Interviewer: What is the target, and where does the antibody sit on it?

Designer: It is an AlpA family phage regulatory protein from Burkholderiaceae, possibly just one domain of it. The site combines helical surfaces with neighbouring loops. Every structure and outcome here is computed, not measured.

Interviewer: The target sequence is: MATKVAIAQPAGGASLPTPEALPADGFTRWSGLKAFVPFSRETLRKRELEGRFPRRVHLGSARCAAWPNREIHRWLSDPAGYRAPEAA

The starting antibody Fv is: VH: EVQLVESGGGLVKPGGSLRLSCAASGYTFSSYGIHWVRQAPGKGLEWIGYIMIFADIAHYNEKFKTRFTISVDKAKNSAYLQMNSLRAEDTAVYYCTRFDFALIALDYWGQGTLVTVSS VL: DIQMTQSPSSLSASVGDRVTITCRASEDIDSRLAWYQQKPGKVPKLLIYDASSLQTGVPSRFSGTGSGTDYTLTISSLQPEDVATYFCQQLNAFSSTFGQGTKLEIK

Modelled complex:
């Protein structure tokens, strides 16, 4: 089963828009995040605990982890310099 | 229909510069990435680098990082490869190819443009 | 940088044979691996993405397996039109590497 982003239709006219690869707002789960990070899920967890990667949140289901898109964008713009916000 | 068309290849002397263009059409340009890949005559595929268009962030093969630059013009749905200090070993067909973040793969390839570096 | 070692570098097989091509990464690439087919005189074409997922329009005789560092492309019953060079590629967010290629010929 494909976890898809819809592919633009062939056919010579304007096509249906594809979904945003990484929307500015909202959340992304691991399956979507995998394309934007250079490391394994395990390594991601280690960086997350060190404050070097955005902190996951749990949505709806207590076991449904996702990462805030705004923080993913911040990390993408400066991966080496990224620091997770302090917990309030 | 998704299309990628490379242009700007040609003959250049060692030490020269060349700018390749990749015109994209048939899809939402900013929702994908663009990779540049080259193939020397009779040889395999060599990855040069890529750009995440929505974020305007490029990454490079260390081999090319000091001489090659990838950029985009979102208004023109185009990506560019600026190549400086060219050497004979840079002679190759240069491809631009679309990166689909959902697949984590290069799903559409241009026809390529030939760059020949020779005295 | 992640090294991709592809083997064999060439092979010759008969129509109907089961063909396997392997690709080994120098470190765990978490299935960020694609396979491409390049027929003589043509541009590369995506066959397999995410290590094992078959691209639309690719015949079901092609399959991919593997995880971690070791990956395999299989052609279950070789056809004449499968004469090509096959490449694996690792794709992470910061870098990518192609294997050296495997040239497949029909006996």
């Amino acid at each position: 089963m494909a976890t898809k982003v819809a592919i633009a239709q062939p056919a010579g006219g304007a096509s249906l828009p594809t979904p945003e690869a990484l929307p500015a707002d909202g959340f992304t789960r691991w399956s979507g995040l995998k394309a934007f990070v250079p490391f394994s899920r395990e390594t991601l967890r280690k960086r997350e605990l060190e404050g070097r990667f955005p902190r996951r949140v749990h949505l709806g289901s207590a076991r449904c982890a996702a990462w805030p898109n705004r923080e993913i964008h911040r990390w993408l713009s400066d991966p080496a310099g990224y620091r997770a916000p302090e917990a309030a | 229909e998704v299309q990628l068309v490379e242009s700007g290849g040609g003959l250049v002397k060692p030490g020269g510069s060349l700018r390749l263009s990749c015109a994209a059409s048939g899809y939402t340009f900013s929702s994908y990435g663009i990779h540049w890949v080259r193939q020397a005559p009779g040889k395999g595929l060599e990855w040069i680098g890529y750009i995440m268009i929505f974020a305007d962030i490029a990454h490079y093969n260390e081999k090319f990082k000091t001489r090659f630059t990838i950029s985009v013009d979102k208004a023109k749905n185009s990506a560019y490869l600026q190549m400086n200090s060219l050497r004979a070993e840079d002679t190759a067909v240069y491809y631009c190819t679309r990166f689909d973040f959902a697949l984590i793969a290069l799903d559409y390839w241009g026809q390529g443009t030939l760059v020949t570096v020779s005295s | 940088d992640i090294q991709m070692t592809q083997s064999p570098s060439s092979l010759s097989a008969s129509v109907g044979d089961r063909v396997t091509i392997t690709c080994r990464a120098s470190e765990d690439i978490d299935s960020r691996l694609a396979w491409y087919q390049q027929k003589p005189g043509k541009v590369p074409k995506l066959l397999i993405y995410d290590a094992s997922s078959l691209q639309t329009g690719v015949p079901s005789r092609f399959s991919g397996t593997g995880s971690g560092t070791d990956y395999t492309l299989t052609i279950s019953s070789l056809q004449p039109e499968d004469v090509a060079t096959y490449f694996c590629q690792q794709l992470n967010a910061f870098s990518s590497t192609f294997g050296q290629g495997t040239k497949l010929e029909i006996k």

How do we name residues?

Designer: HC and LC mark the antibody's heavy and light chains, and unprefixed residues belong to the target. Numbering is sequential along each chain.

Interviewer: Take HC S31->N/HC D100->N. HC S31 grazes the loop from T18 to A21, and HC D100 has no steady contact. What happens?

Designer: The pair is predicted to be advantageous and becomes the working design. HC N31 hydrogen-bonds to the backbone of T18 and P19 and rests against E20, although HC Y32 loses touch with T18. HC N100 makes no steady contact either. The amide plausibly reaches backbone that serine cannot, but removing the charge at HC 100 may also contribute.

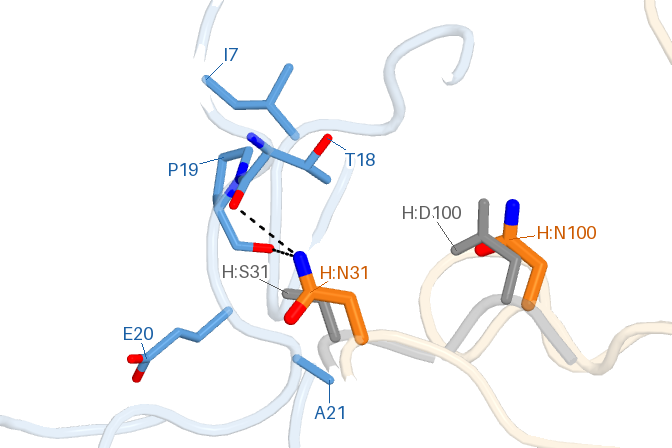
HC S31->N/HC D100->N near target I7 and T18 to A21, with old side chains gray, new ones orange and target residues blue. These views use one predicted model apiece and draw its polar contacts as dashes; the description keeps to bonds found in a majority of the models.

Interviewer: What about HC G33->A/HC F99->Y/LC N92->L? Of the old residues, only LC N92 touches the target steadily, at P38.

Designer: The predictions find this advantageous, so all three replacements carry forward. LC L92 still lies against P38, HC Y99 brushes A35, and HC A33 has no steady contact. Leucine may suit proline's nonpolar ring better than an amide does, though the credit cannot be divided.

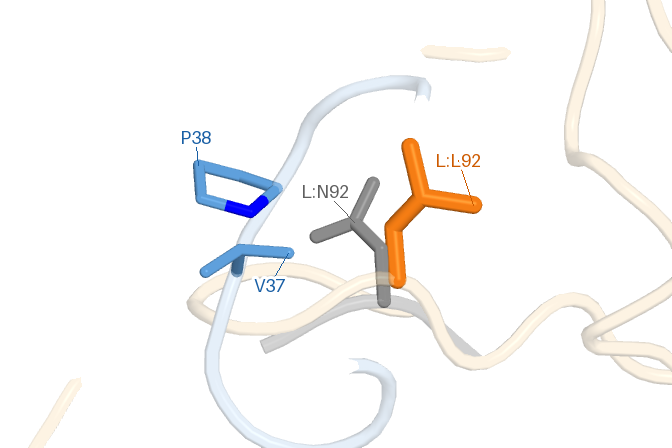
LC N92->L beside target V37 and P38.

Interviewer: Next is HC N31->S/HC I104->M. HC N31 now bonds to the P19 backbone, and HC I104 sits against K34 and A35.

Designer: That is predicted to be severely damaging, and the working design stays. The variant has no reliable pose, so there are no new contacts to read. The starting design docks with serine at HC 31, which casts suspicion on HC M104: flexible methionine may fill the space less firmly than branched isoleucine.

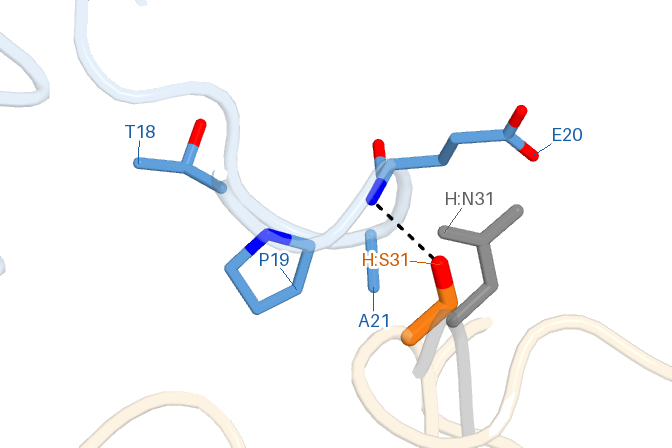
HC N31->S beside target T18, P19, E20 and A21.

Interviewer: And LC R32->Q/LC F94->M? LC R32 leans on K34 and hydrogen-bonds to the backbone of K34, V37 and F39. LC F94 covers P38, W75, L76 and P79.

Designer: This variant is predicted to be very damaging, with no dependable placement. Glutamine lacks arginine's reach and its fan of hydrogen-bond donors, while methionine lacks a flat ring to lay against prolines and tryptophan. Either loss could be responsible.

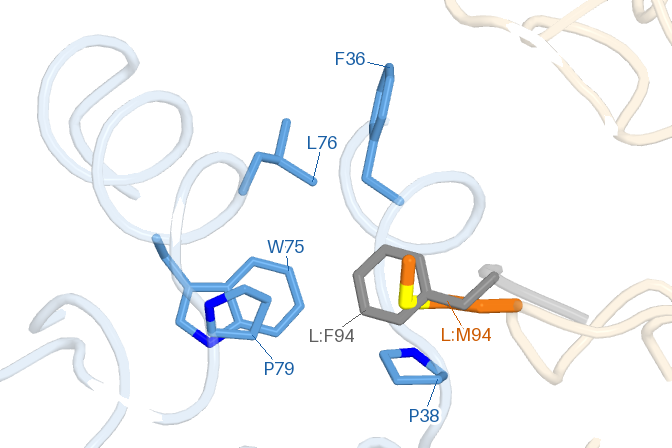
LC F94->M overlaid on the earlier pose, with target F36, P38, W75, L76 and P79.

Interviewer: How does HC I104->T/LC D30->F fare? HC I104 contacts K34 and A35, and LC D30 has a backbone hydrogen bond to K34.

Designer: The computed effect is heavily damaging, and the docking becomes uncertain. Threonine keeps the branch but is smaller and polar. Phenylalanine could keep a backbone bond in principle, yet it removes a negative charge near K34 and R41 and adds bulk.

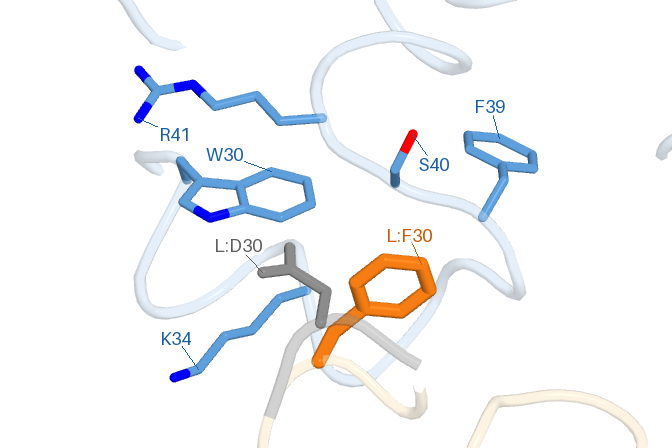
LC D30->F among target W30, K34, F39, S40 and R41.

Interviewer: Consider HC F54->M/LC D30->G/LC D50->T. HC F54 nestles among L22, F36, H73 and L76. LC D30 bonds to K34 through backbone, and LC D50 forms a salt bridge with it.

Designer: Together they are predicted to be strongly damaging, and no convincing complex emerges. Both acids near K34 disappear, and threonine cannot form a salt bridge. A largely hydrophobic patch also loses its aromatic partner, so the blame is unresolved.

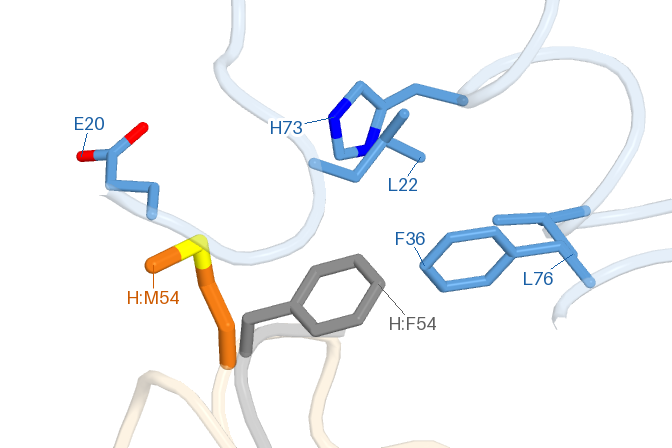
HC F54->M overlaid on the earlier pose, with target L22, F36, H73 and L76.

Interviewer: What of HC N31->Y/LC R32->Q/LC A93->T? The first two old residues hydrogen-bond to target backbone, at P19 and around K34 to F39. LC A93 lies against F36 and V37.

Designer: The prediction is again very damaging, without a trustworthy pose. LC Q32 recurs, consistent with a need for arginine. However, tyrosine may be too large to reproduce asparagine's bond, and threonine may crowd the alanine's space.

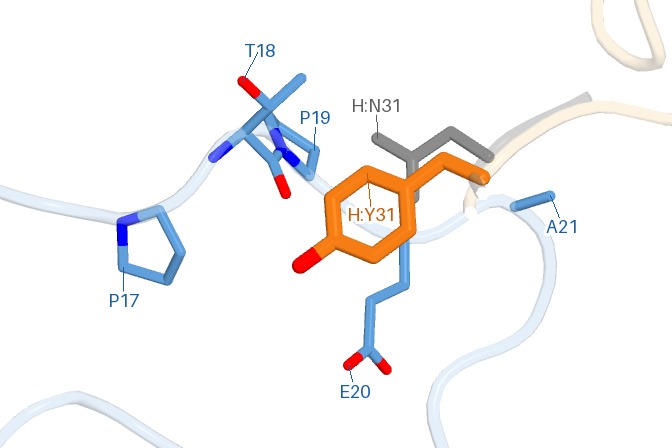
HC N31->Y overlaid on the earlier pose, with target P17 to A21.

Interviewer: Then HC F101->T/LC A93->I/LC F94->M. HC F101 touches A21, A35 and F36, while the two LC residues span F36 to P38, plus W75, L76 and P79.

Designer: These replacements are predicted to be deeply damaging, leaving the antibody's position undefined. Two aromatic rings leave the nonpolar surface around F36 as a small side chain grows. I infer gaps in some places and crowding in another.

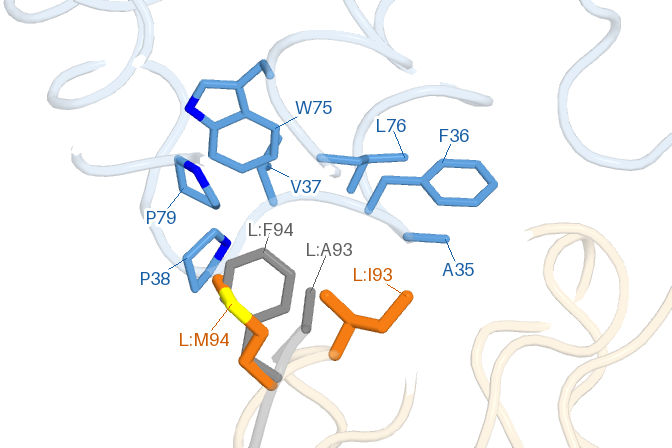
LC A93->I/LC F94->M overlaid on the earlier pose, with target A35 to P38, W75, L76 and P79.

Interviewer: Suppose we take HC F54->W/LC R32->Q/LC F94->I. The old residues meet the L22 and F36 patch, the backbone around K34, and the P38 and W75 patch, respectively.

Designer: Severely damaging is the prediction, with no settled binding mode. Tryptophan stays aromatic but may be oversized. Since LC R32 and LC F94 also change, this says little about HC W54 itself.

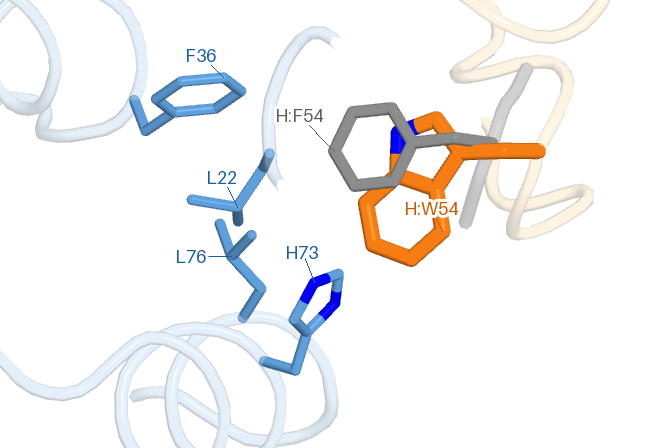
HC F54->W overlaid on the earlier pose, with target L22, F36, H73 and L76.

Interviewer: How about HC N31->D/LC F94->V? HC N31 bonds to the P19 backbone, and LC F94 reaches from P38 to P79.

Designer: This pair is predicted to be highly damaging and yields no credible pose. Aspartate resembles asparagine in shape, but its side chain cannot donate a hydrogen bond, and it brings negative charge near E20. Valine is probably too short to cover phenylalanine's patch.

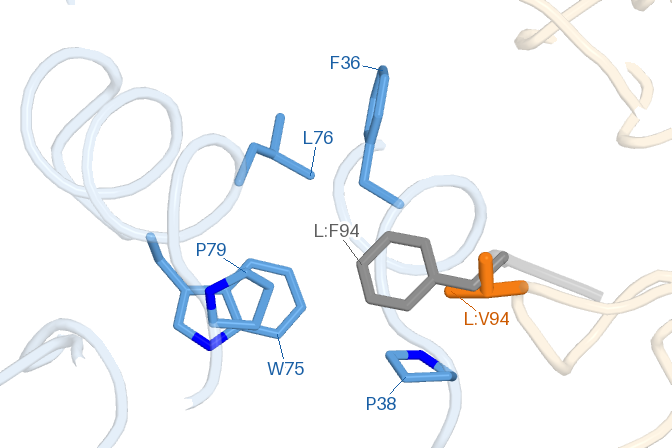
LC F94->V overlaid on the earlier pose, with target F36, P38, W75, L76 and P79.

Interviewer: And HC F54->V/LC D30->A/LC A93->F? HC F54 and LC A93 both contact F36, and LC D30 has its backbone bond to K34.

Designer: The modelled result is very damaging, with no clear docking. A ring gained at LC 93 apparently cannot make up for the other changes and may itself clash, since alanine already reaches F36 and V37.

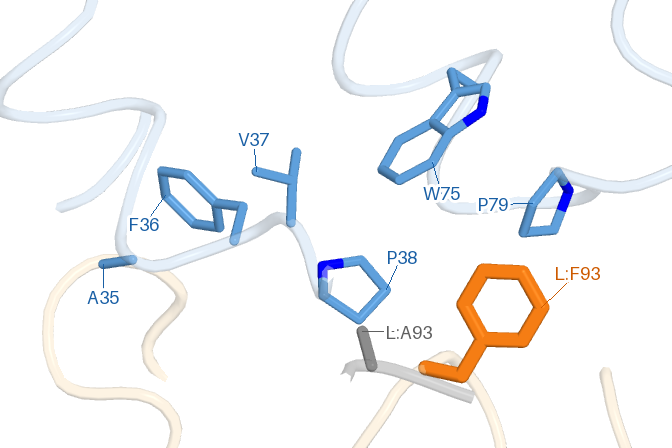
LC A93->F near target A35 to P38, W75 and P79.

Interviewer: Now HC N31->S/HC M52->T/LC L92->K. The old residues engage the P19 backbone, F36 with L76, and P38, respectively.

Designer: That combination is predicted to be strongly damaging, and its placement is unreliable. Threonine may fall short of the hydrophobic pair that methionine spans, while lysine puts a charge beside proline on an already basic stretch. The asparagine's hydrogen bond is probably lost too.

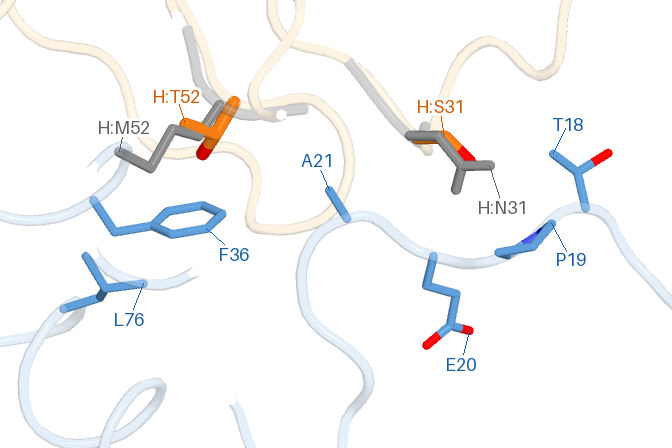
HC N31->S/HC M52->T overlaid on the earlier pose, with target T18 to A21, F36 and L76.

Interviewer: What does HC I57->L/LC D28->N do? HC I57 rests on L76, and LC D28 has no steady contact.

Designer: It is predicted to be advantageous and becomes the working design. HC L57 keeps the L76 contact, LC N28 skims S40, and nearby LC D30 gains a hydrogen bond to the R41 backbone. Neutralising LC 28 may let that loop settle closer, or leucine may fit L76 better.

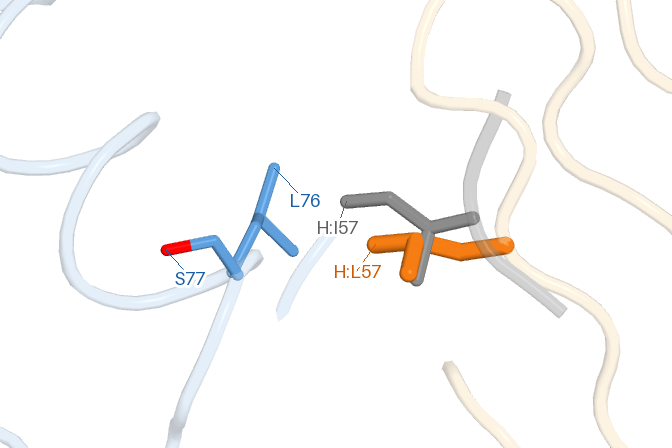
HC I57->L beside target L76 and S77.

Interviewer: What follows from HC I53->V/HC A102->S? HC I53 has no steady contact, and HC A102 only grazes A6 and I7.

Designer: The pair is predicted to be tolerated, with essentially no change, so it is not carried forward. Neither new residue contacts the target steadily, and the contact between HC Y32 and T18, which the working design has regained, drops out. These peripheral contacts seem to matter little.

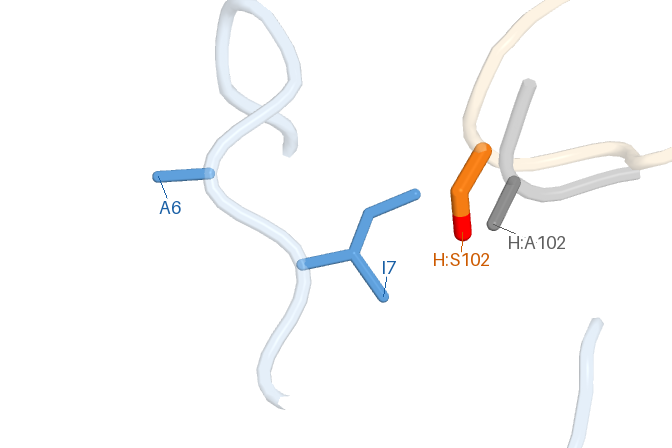
HC A102->S near target A6 and I7.

Interviewer: Take LC A93->I/LC F94->L. LC A93 touches F36 and V37 and now shares a backbone-to-backbone hydrogen bond with V37. LC F94 still covers P38, W75, L76 and P79.

Designer: The predictions rate this as severely damaging, with no secure pose. Both positions stay hydrophobic, so shape is the likely issue. Isoleucine may push the backbones apart, and leucine offers no flat face.

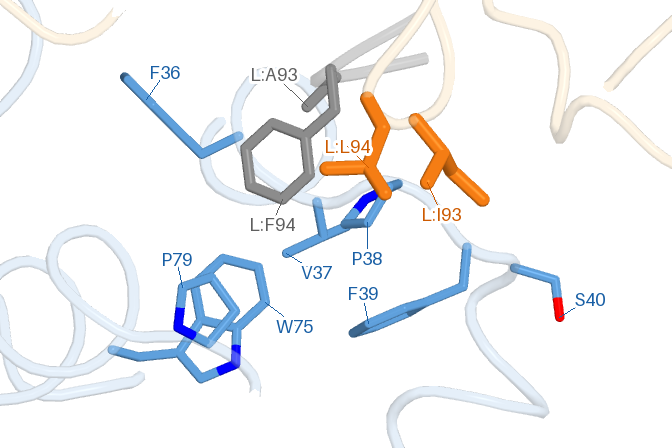
LC A93->I/LC F94->L overlaid on the earlier pose, with target F36 to S40, W75 and P79.

Interviewer: And HC L57->I/LC D30->S? HC L57 contacts L76. LC D30 now lies against W30, alongside its hydrogen bonds to K34 and the R41 backbone.

Designer: This is predicted to be very damaging, and no pose is well defined. Earlier designs dock with isoleucine at HC 57, so LC S30 is the likelier cause. Serine lacks the carboxylate that may secure this loop beside R41.

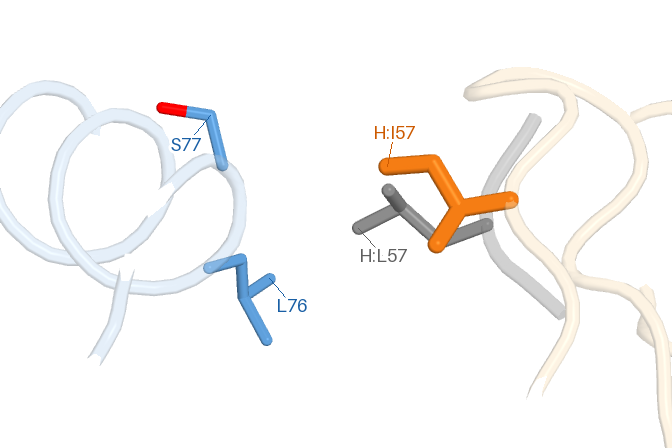
HC L57->I overlaid on the earlier pose, with target L76 and S77.

Interviewer: Which design comes out best overall?

Designer: The one carrying HC S31->N/HC G33->A/HC I57->L/HC F99->Y/HC D100->N/LC D28->N/LC N92->L. Its replacements are predicted to be strongly advantageous relative to the start, and its modelled interface is confident.

Its sequence is: VH: EVQLVESGGGLVKPGGSLRLSCAASGYTFSNYAIHWVRQAPGKGLEWIGYIMIFADLAHYNEKFKTRFTISVDKAKNSAYLQMNSLRAEDTAVYYCTRYNFALIALDYWGQGTLVTVSS VL: DIQMTQSPSSLSASVGDRVTITCRASENIDSRLAWYQQKPGKVPKLLIYDASSLQTGVPSRFSGTGSGTDYTLTISSLQPEDVATYFCQQLLAFSSTFGQGTKLEIK

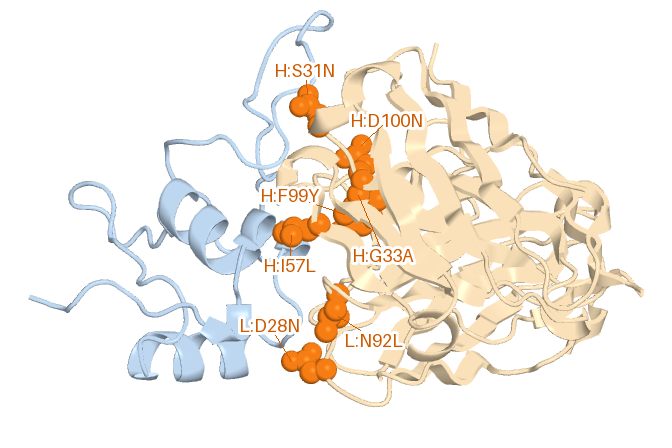
The final complex, with the target pale blue, the antibody pale orange and side chains that differ from the start as orange spheres.

Interviewer: So what does this target want from a binder?

Designer: The predictions favor a hydrophobic centre around F36, with phenylalanines at HC 54, HC 101 and LC 94, supported by HC M52, HC L57, HC I104 and LC L92. LC 93 appears to need a small side chain so that its backbone can meet V37.

At the rim, they favor HC N31 bonding to the T18 and P19 backbone, LC R32 bonding to the backbone of K34, V37 and F39, LC D50 pairing with K34, and LC D30 reaching R41.

They disfavor replacing the central rings, enlarging LC 93, or removing those charged anchors. Every variant changes several residues, so each preference is an inference, but the predicted gains all come from modest replacements around an intact centre.